Scientist: A phenylalanine sits among acidic residues on a helix of our target, a PID domain-containing protein from Strongyloidea. The binder is a nanobody, numbered sequentially rather than by an antibody scheme.

Target: MDFTFSTCYLGDTKVRFFERFDSHNNVTHESYRSNEENVVDQIENAQIDGILPVEANELQKVNVRVSKHGVWISRNVDSTTVDRIPLVNIVFSLAYDDGFNKYNVAMVVKARQYEPEYKCHVFQCNSLREADEFLRKIDHLFDSVVDTIERREAEECEWVDV

Starting binder: QWQLVESGGGLVQAGGSLRLSCTASGFRVSKNNMAWYRQTAGNEREWVAFIFRMGFTEYAKSVKGRFTISRDNAKNTVYLQMNSLKPEDTAVYYCATFEGFTLDEDSAHWGQGTPVTVSS

Backbone model:
Amino acid sequence: MDFTFSTCYLGDTKVRFFERFDSHNNVTHESYRSNEENVVDQIENAQIDGILPVEANELQKVNVRVSKHGVWISRNVDSTTVDRIPLVNIVFSLAYDDGFNKYNVAMVVKARQYEPEYKCHVFQCNSLREADEFLRKIDHLFDSVVDTIERREAEECEWVDV
Amino acid sequence: QWQLVESGGGLVQAGGSLRLSCTASGFRVSKNNMAWYRQTAGNEREWVAFIFRMGFTEYAKSVKGRFTISRDNAKNTVYLQMNSLKPEDTAVYYCATFEGFTLDEDSAHWGQGTPVTVSS
């Protein structure tokens, strides 16, 4: 079942979070960073560097369609496609407080197994509820796809064995 | 209740192999990010390998090429095949699961661990 909603889109940036686990064997403050904190640090560095905005404006409003096929992002102002993200490429996602009463959603995507970098899409929500609904819907759709695949495989196995 | 039970640890000589198993109950390994971590005395747990719910895998630099994470969804079990073992691989190995698309270690579910000793 498709789910469509409006939100704000800050853009995307490249992230590398598993590399930091391996590259800092020193006992340093960085050794205590979780995967999620590492991603947030990189997003915030991209904002400091001017690669991503800190706040979305009206021109950055997007419509997001979430289905069993993935996530479609289109601009609100002209309906042009920003990106299409296959559901199977979504590696992990998180919501975080930006410190300005906004809740951002980071969606980390991997297109190819051997690529060292991930692409991180950053959405800006007006509330924790909005951010949580976005994450929960993606989870629910993925679970539904897995359930469908497993049911199909069980039916095929049953018919073949009988 | 989400439970993880590791097995397959033991004593092995350097250059040897072991296969660790992690059998899950209360949830499906196909619906969660799964990982192996390891811990030596006096140190924090360190990440070893991940298998994401859609099947992508990632490895710590120290084990890449020697260890392989895999899963059997029908048995609800995750494996860690450890080849070319070195004394520095000596640790207690923990299986972990992360709900949905998260990698939050603070809310992860952990097994009790299975000890691995690699003698020189």
């Amino acid at each position: 079942m498709d789910f469509t909603f409006s939100t704000c889109y800050l853009g995307d940036t490249k992230v590398r979070f598993f590399e930091r686990f391996d590259s800092h064997n020193n006992v340093t403050h960085e050794s205590y960073r979780s995967n999620e904190e590492n991603v947030v640090d990189q997003i915030e560095n991209a904002q400091i560097d001017g690669i991503l905005p800190v706040e979305a404006n009206e021109l950055q409003k997007v419509n997001v369609r979430v289905s069993k096929h993935g996530v479609w992002i289109s601009r609100n102002v002209d309906s042009t496609t920003v990106d299409r993200i296959p559901l199977v490429n979504i590696v992990f996602s998180l919501a975080y407080d930006d410190g300005f009463n906004k809740y951002n959603v980071a969606m980390v995507v991997k297109a190819r197994q051997y690529e060292p970098e991930y692409k991180c899409h950053v959405f800006q929500c007006n509330s924790l509820r909005e951010a949580d609904e976005f994450l929960r819907k993606i989870d629910h759709l993925f679970d539904s796809v897995v359930d469908t695949i497993e049911r199909r495989e069980a039916e095929e196995c049953e018919w073949v064995d009988v | 209740q989400w439970q993880l039970v590791e097995s397959g640890g033991g004593l092995v000589q350097a250059g040897g192999s072991l296969r660790l198993s992690c059998t899950a109950s209360g949830f499906r390994v196909s619906k969660n990010n799964m990982a192996w971590y390891r811990q030596t005395a006096g140190n924090e747990r360190e990440w070893v390998a991940f298998i994401f719910r859609m099947g992508f895998t990632e490895y710590a630099k120290s084990v890449k090429g020697r260890f392989t994470i895999s899963r059997d969804n029908a048995k609800n079990t995750v494996y860690l095949q450890m080849n070319s073992l070195k004394p520095e691989d000596t640790a207690v190995y923990y299986c972990a699961t992360f709900e949905g698309f998260t990698l939050d270690e603070d809310s992860a579910h952990w097994g009790q661990g299975t000890p691995v000793t690699v003698s020189s």

Colleague: That is target F142. Every complex here is a model, and every binding outcome a prediction drawn from it, not a measurement.

Scientist: Binder E58, in CDR2, touches target F18, hydrogen-bonds to Y118 and forms a salt bridge with K110. True or false: E58->V binds less tightly than the start?

Colleague: True, it is predicted to. Valine keeps only the F18 contact, so losing the polar partners probably costs it. The start remains the incumbent, our best design so far.

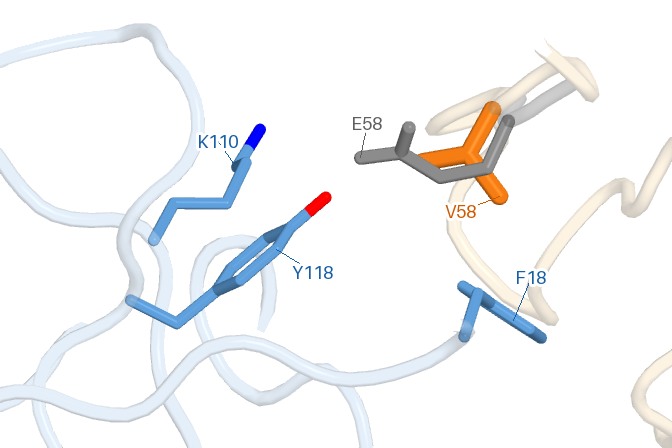
E58->V beside target F18, K110 and Y118, with the old side chain gray, the new orange and the target blue. In every panel, a dashed line is a polar contact in that particular model; the discussion ignores those that don't recur across predictions.

Scientist: Binder R53, also in CDR2, pairs with target D139 and D143 and rests on F142. Is complex formation favoured or disfavoured by R53->Q/E58->Q?

Colleague: Strongly disfavoured, in the prediction. No reliable pose emerges. Both replacements remove salt bridges, but their effects cannot be separated.

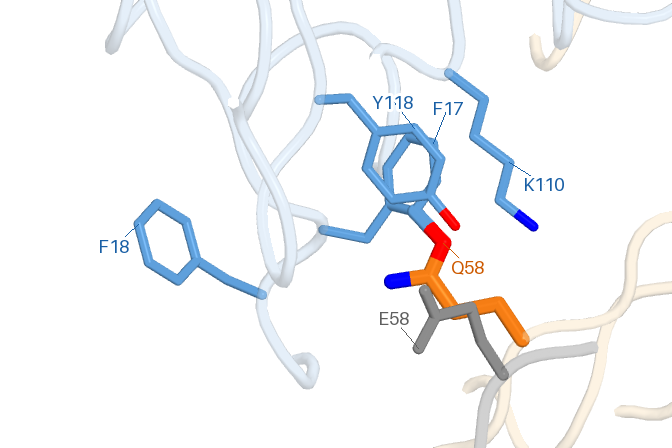
E58->Q with target F17, F18, K110 and Y118.

Scientist: Binder F56, in CDR2, lies against target Q113. Is F56->L/E58->D better, worse or the same?

Colleague: Predicted to be better, and it becomes the incumbent. L56 meets target N89 and K110, while D58 keeps the Y118 hydrogen bond. The K110 salt bridge therefore looks dispensable, though neither replacement earns the credit alone.

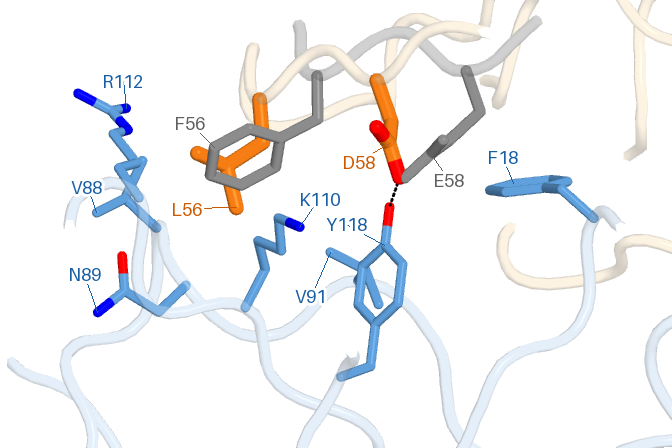
F56->L/E58->D near target F18, N89, K110 and Y118.

Scientist: In CDR3, L103 touches target F17 and F92, and its backbone bonds to N35 and E36. What is the expected outcome of L103->N?

Colleague: Probably diminished binding. Asparagine still reaches both rings, but a polar amide presumably suits that greasy patch less well than leucine.

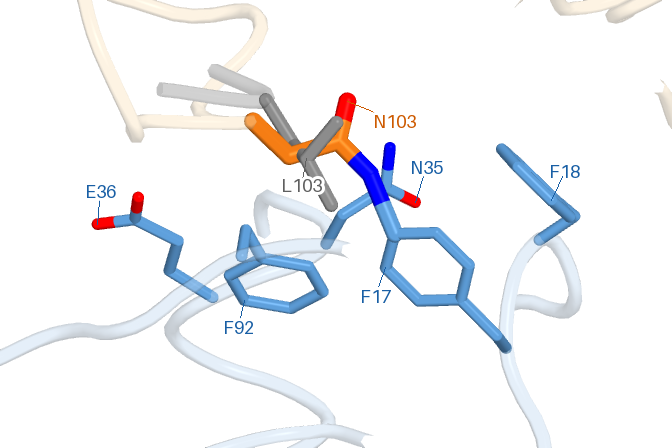
L103->N among target F17, N35, E36 and F92.

Scientist: In CDR1, K31 touches target V146 and pairs with D147, while binder N33 grazes target V91. Binder L56 meets target N89 and K110. Does K31->R/N33->I/L56->D leave binding intact?

Colleague: No, predicted binding is badly impaired. Without a trustworthy pose, contacts cannot tell us which replacement is responsible.

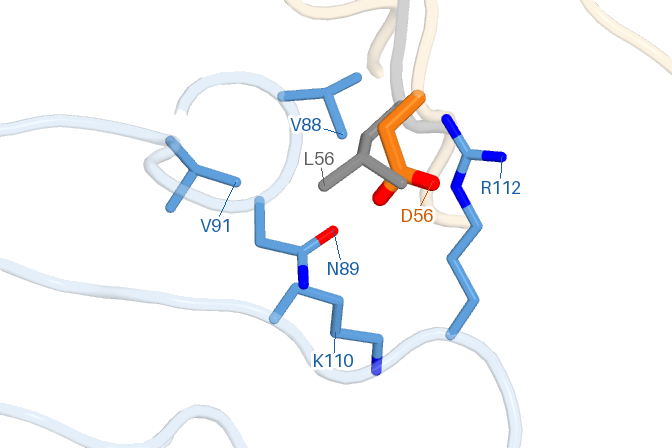
L56->D laid onto the earlier pose, near target N89 and K110.

Scientist: Does R53->I, giving up the salt bridges to target D139 and D143, strengthen or weaken the complex?

Colleague: Neither appreciably, in the model, so the incumbent stays. Isoleucine only brushes target F142 and V146. Binder K31 picks up target D143, which may compensate.

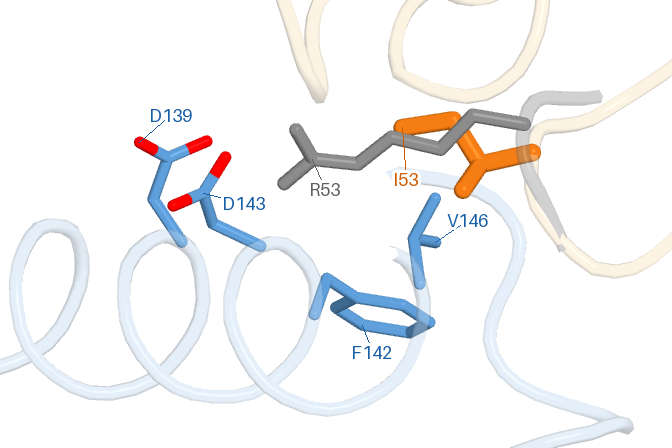
R53->I beside target D139, F142, D143 and V146.

Scientist: In CDR3, F101 contacts target V91, F92, D139 and F142, and binder E105 hydrogen-bonds to target N35. True or false: R53->I/F101->L/E105->P binds less tightly than the incumbent?

Colleague: False; it is predicted to bind more tightly, and all three replacements carry forward. I53 rests on target F142, and P105 on target S34. L101 touches target F92 and F142 and bonds backbone to backbone with S93. Since R53->I alone is neutral, the CDR3 changes probably contribute, perhaps by seating the loop against the target strand.

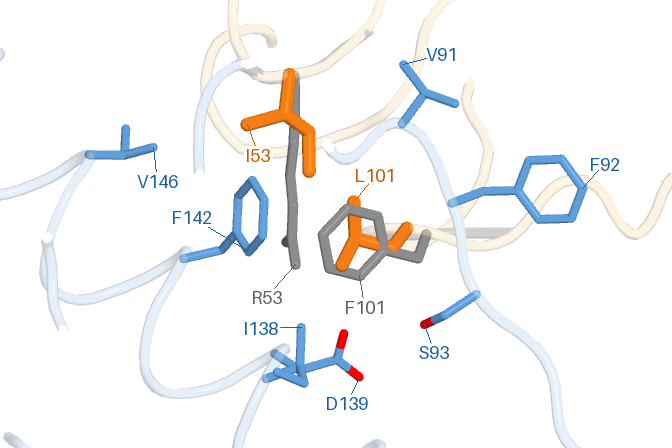
F101->L and R53->I with target F92, S93 and F142.

Scientist: In CDR2, F52 lies against target V91 and Y118, and L56 now against target K110 and Q113. Does F52->I/L56->R favour or disfavour the complex?

Colleague: The prediction disfavours it heavily, with no dependable pose. Losing the ring or placing a positive charge beside target K110 could each be responsible.

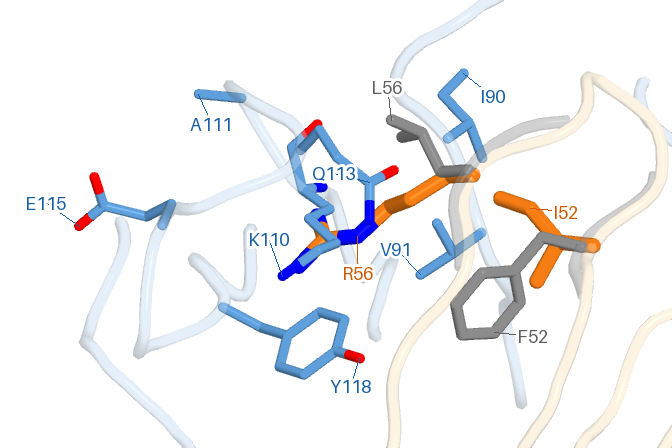
F52->I/L56->R laid onto the earlier pose, near target V91, K110 and Y118.

Scientist: Binder F50, in CDR2, has no steady contact, while I53 and L101 share target F142. How does F50->I/I53->F/L101->T compare with the incumbent?

Colleague: Its computed binding is worse. I50 reaches target F18, and F53 covers target F142 and V146. T101 hydrogen-bonds to target D139 but loses leucine's packing and backbone bond, a plausible cause that this design does not isolate.

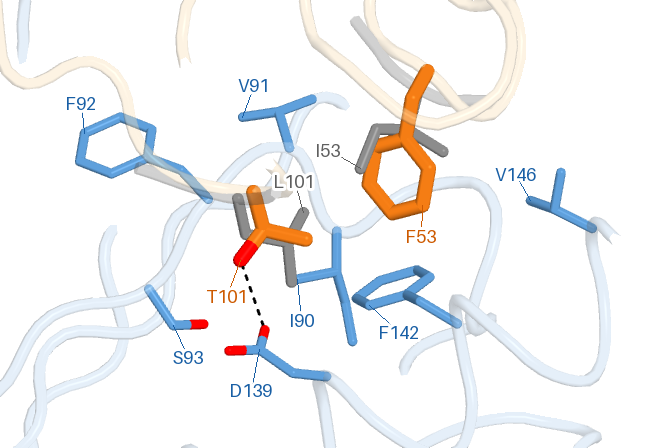
L101->T and I53->F near target S93, D139, F142 and V146.

Scientist: In CDR1, S30 hydrogen-bonds to target E150. What should we expect from S30->P?

Colleague: Probably unchanged binding. Proline leans on target V146 and E150, apparently offsetting the lost bond. The incumbent keeps serine.

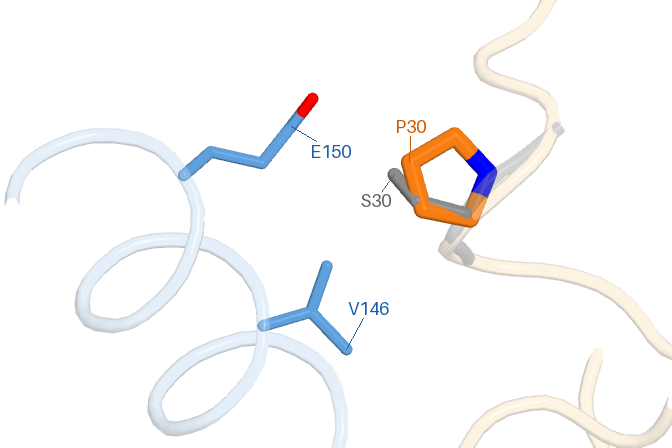
S30->P beside target V146 and E150.

Scientist: Binder I53 rests on target F142. Does binding survive I53->L intact?

Colleague: No, it is predicted to suffer greatly. Leucine touches target V146 instead, and the hydrogen bonds from binder N33 and L101 to the backbone of target V91 and S93 disappear. Moving a side-chain branch by one carbon may be enough to unsettle neighbouring contacts.

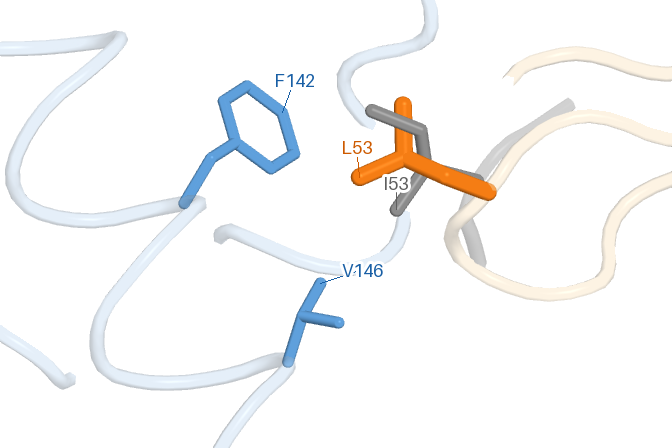
I53->L beside target F142 and V146.

Scientist: Binder S30 bonds to target E150, F52 touches target V91 and Y118, and L101 meets target F92, S93 and F142. Does S30->T/F52->M/L101->F strengthen or weaken the complex?

Colleague: It greatly weakens the modelled complex. T30 keeps its bond, but M52 loses target Y118, and F101 contacts target D139 and F142 without F92 or S93. The latter two replacements seem the likelier causes.

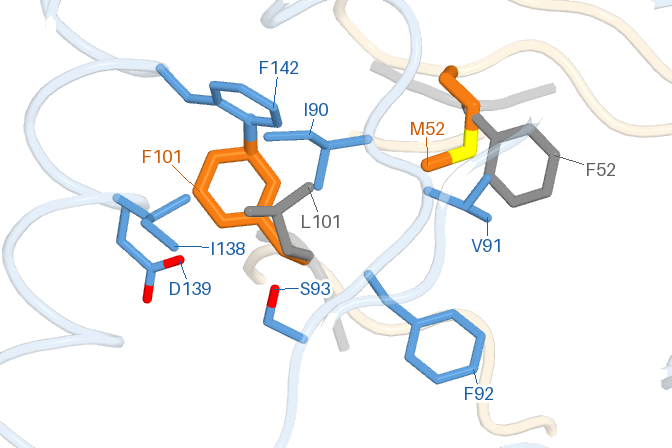
L101->F and F52->M among target V91, F92, S93 and F142.

Scientist: Binder L103 contacts target F17, N35, E36 and F92, and S30 still bonds to target E150. True or false: S30->K/L103->P binds less tightly?

Colleague: True, and by a wide predicted margin. K30 gains salt bridges to target D147 and E150, but P103 loses target F17. Proline may also constrain the loop unfavourably, although lysine cannot be cleared.

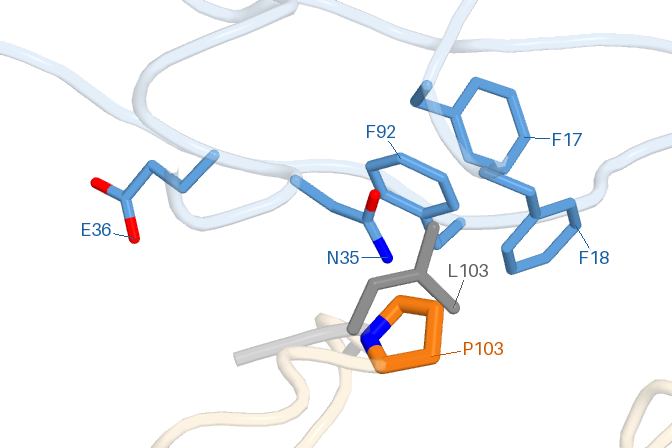
L103->P with target F17, N35, E36 and F92.

Scientist: Binder D58 hydrogen-bonds to target Y118, which binder F52 also touches, and I53 sits on target F142. Is association favoured or disfavoured by F52->I/I53->L/D58->L?

Colleague: Sharply disfavoured, by prediction, and no pose is convincing. I53->L is damaging alone, and removing both partners of target Y118 may add to that.

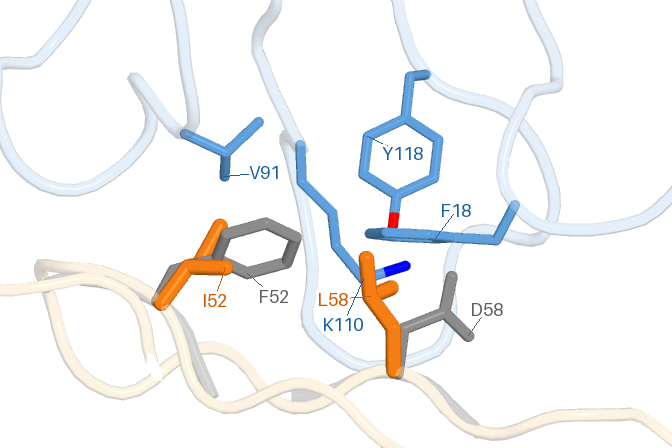
D58->L and F52->I laid onto the earlier pose, near target F18, V91 and Y118.

Scientist: Binder L56 touches target K110 and Q113. Is L56->Y better, worse or the same?

Colleague: Worse, the model says. Tyrosine keeps target K110, but binder T57 loses its hydrogen bonds to target Q113. The larger ring may displace that stretch of loop.

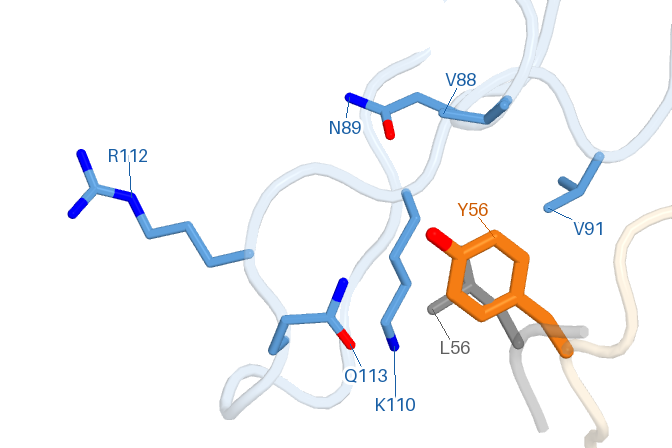
L56->Y near target N89, K110 and Q113.

Scientist: Binder F50 still lacks a steady partner. What is the expected outcome of F50->V?

Colleague: Probably improved binding, making this the incumbent. Valine settles against target F18, which suggests that a compact hydrophobic side chain fits beside that ring more easily.

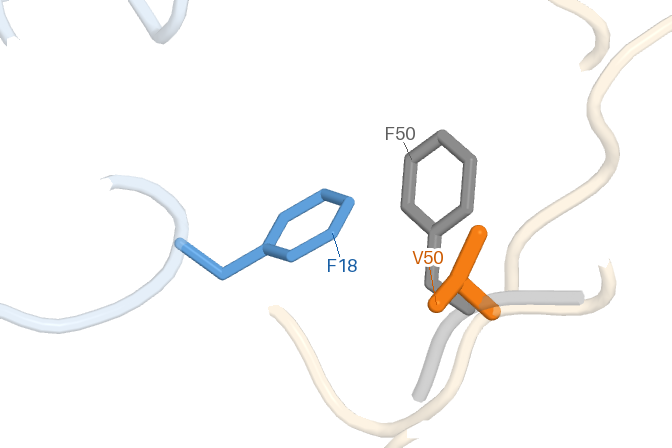
F50->V beside target F18.

Scientist: Binder F52 now touches target F18, V91 and Y118, L56 meets target K110, and L101 holds target S93 and F142. Does F52->R/L56->Y/L101->I leave binding intact?

Colleague: No, computed binding falls steeply, with no credible pose to inspect. L56->Y already hurts alone, and arginine would put a charge into a largely hydrophobic patch.

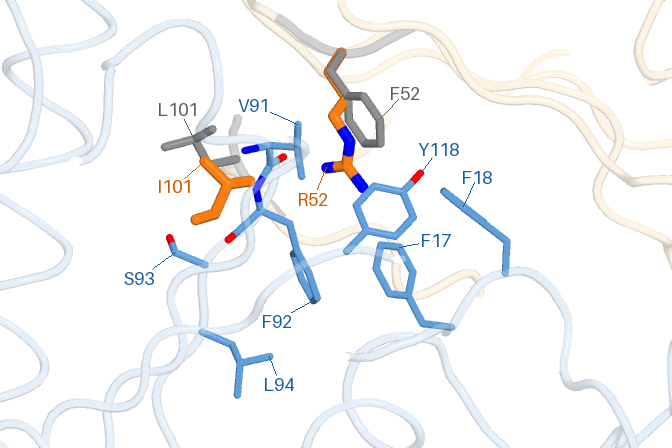
L101->I and F52->R laid onto the earlier pose, near target F18, V91, S93 and Y118.

Scientist: Binder I53 touches target F142, D58 bonds to target Y118, and T102 in CDR3 skims target E36. Does I53->R/D58->E/T102->S strengthen or weaken the complex?

Colleague: It is predicted to weaken it severely. R53 pairs with target D139, E58 retains target Y118, and S102 bonds to target E36. Yet the pose shifts, separating binder F52 from target Y118 and breaking binder T57's bonds to target Q113. Those losses may outweigh the new polar contacts.

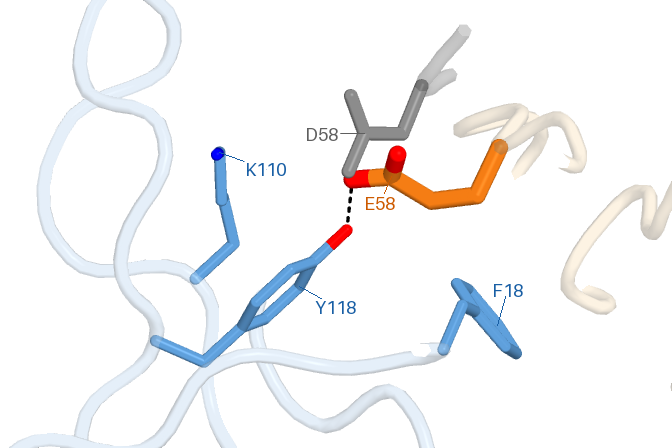
D58->E with target F18, K110 and Y118.

Scientist: Which design is best overall?

Colleague: The one carrying F50->V/R53->I/F56->L/E58->D/F101->L/E105->P. It is predicted to bind far better than the start, with a confidently modelled interface.

Final binder: QWQLVESGGGLVQAGGSLRLSCTASGFRVSKNNMAWYRQTAGNEREWVAVIFIMGLTDYAKSVKGRFTISRDNAKNTVYLQMNSLKPEDTAVYYCATFEGLTLDPDSAHWGQGTPVTVSS

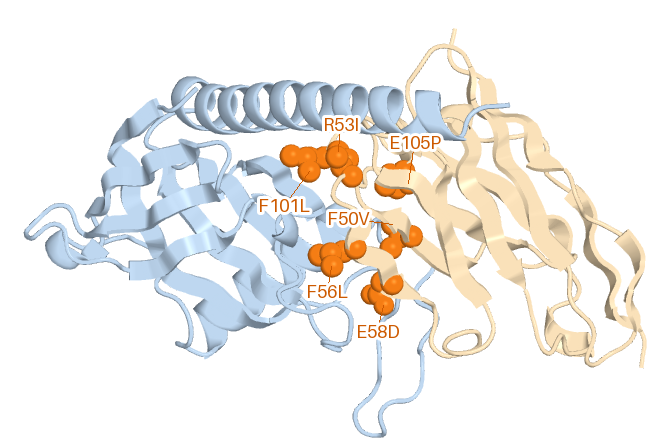
The final complex, with the target pale blue, the binder pale orange and side chains that differ from the start as orange spheres.

Scientist: What does this target want from a binder?

Colleague: The predictions favour closely fitted hydrophobic side chains. Binder I53, M54 and L101 surround target F142, binder W47, V50 and F52 meet target F18, and binder L103 covers target F17 and F92. Single replacements support valine over phenylalanine at 50, isoleucine over leucine at 53, leucine over tyrosine at 56, and leucine over asparagine at 103. The ring at 52 looks worth keeping, though it only ever changes alongside other residues.

Around that core, they favour a short hydrogen-bonding acid at 58 for target Y118, and bonds from binder N33, T57 and L101 to target V91, Q113 and S93, respectively. Binder R28 and K31 supply positive charge for the acidic helix.

They argue against polar replacements in the hydrophobic core and against a nonpolar residue at 58. Designs with a charge at 56 also fare badly, though other replacements accompany it. Extra salt bridges do not guarantee better predicted binding here, and even a conservative replacement can spoil the fit.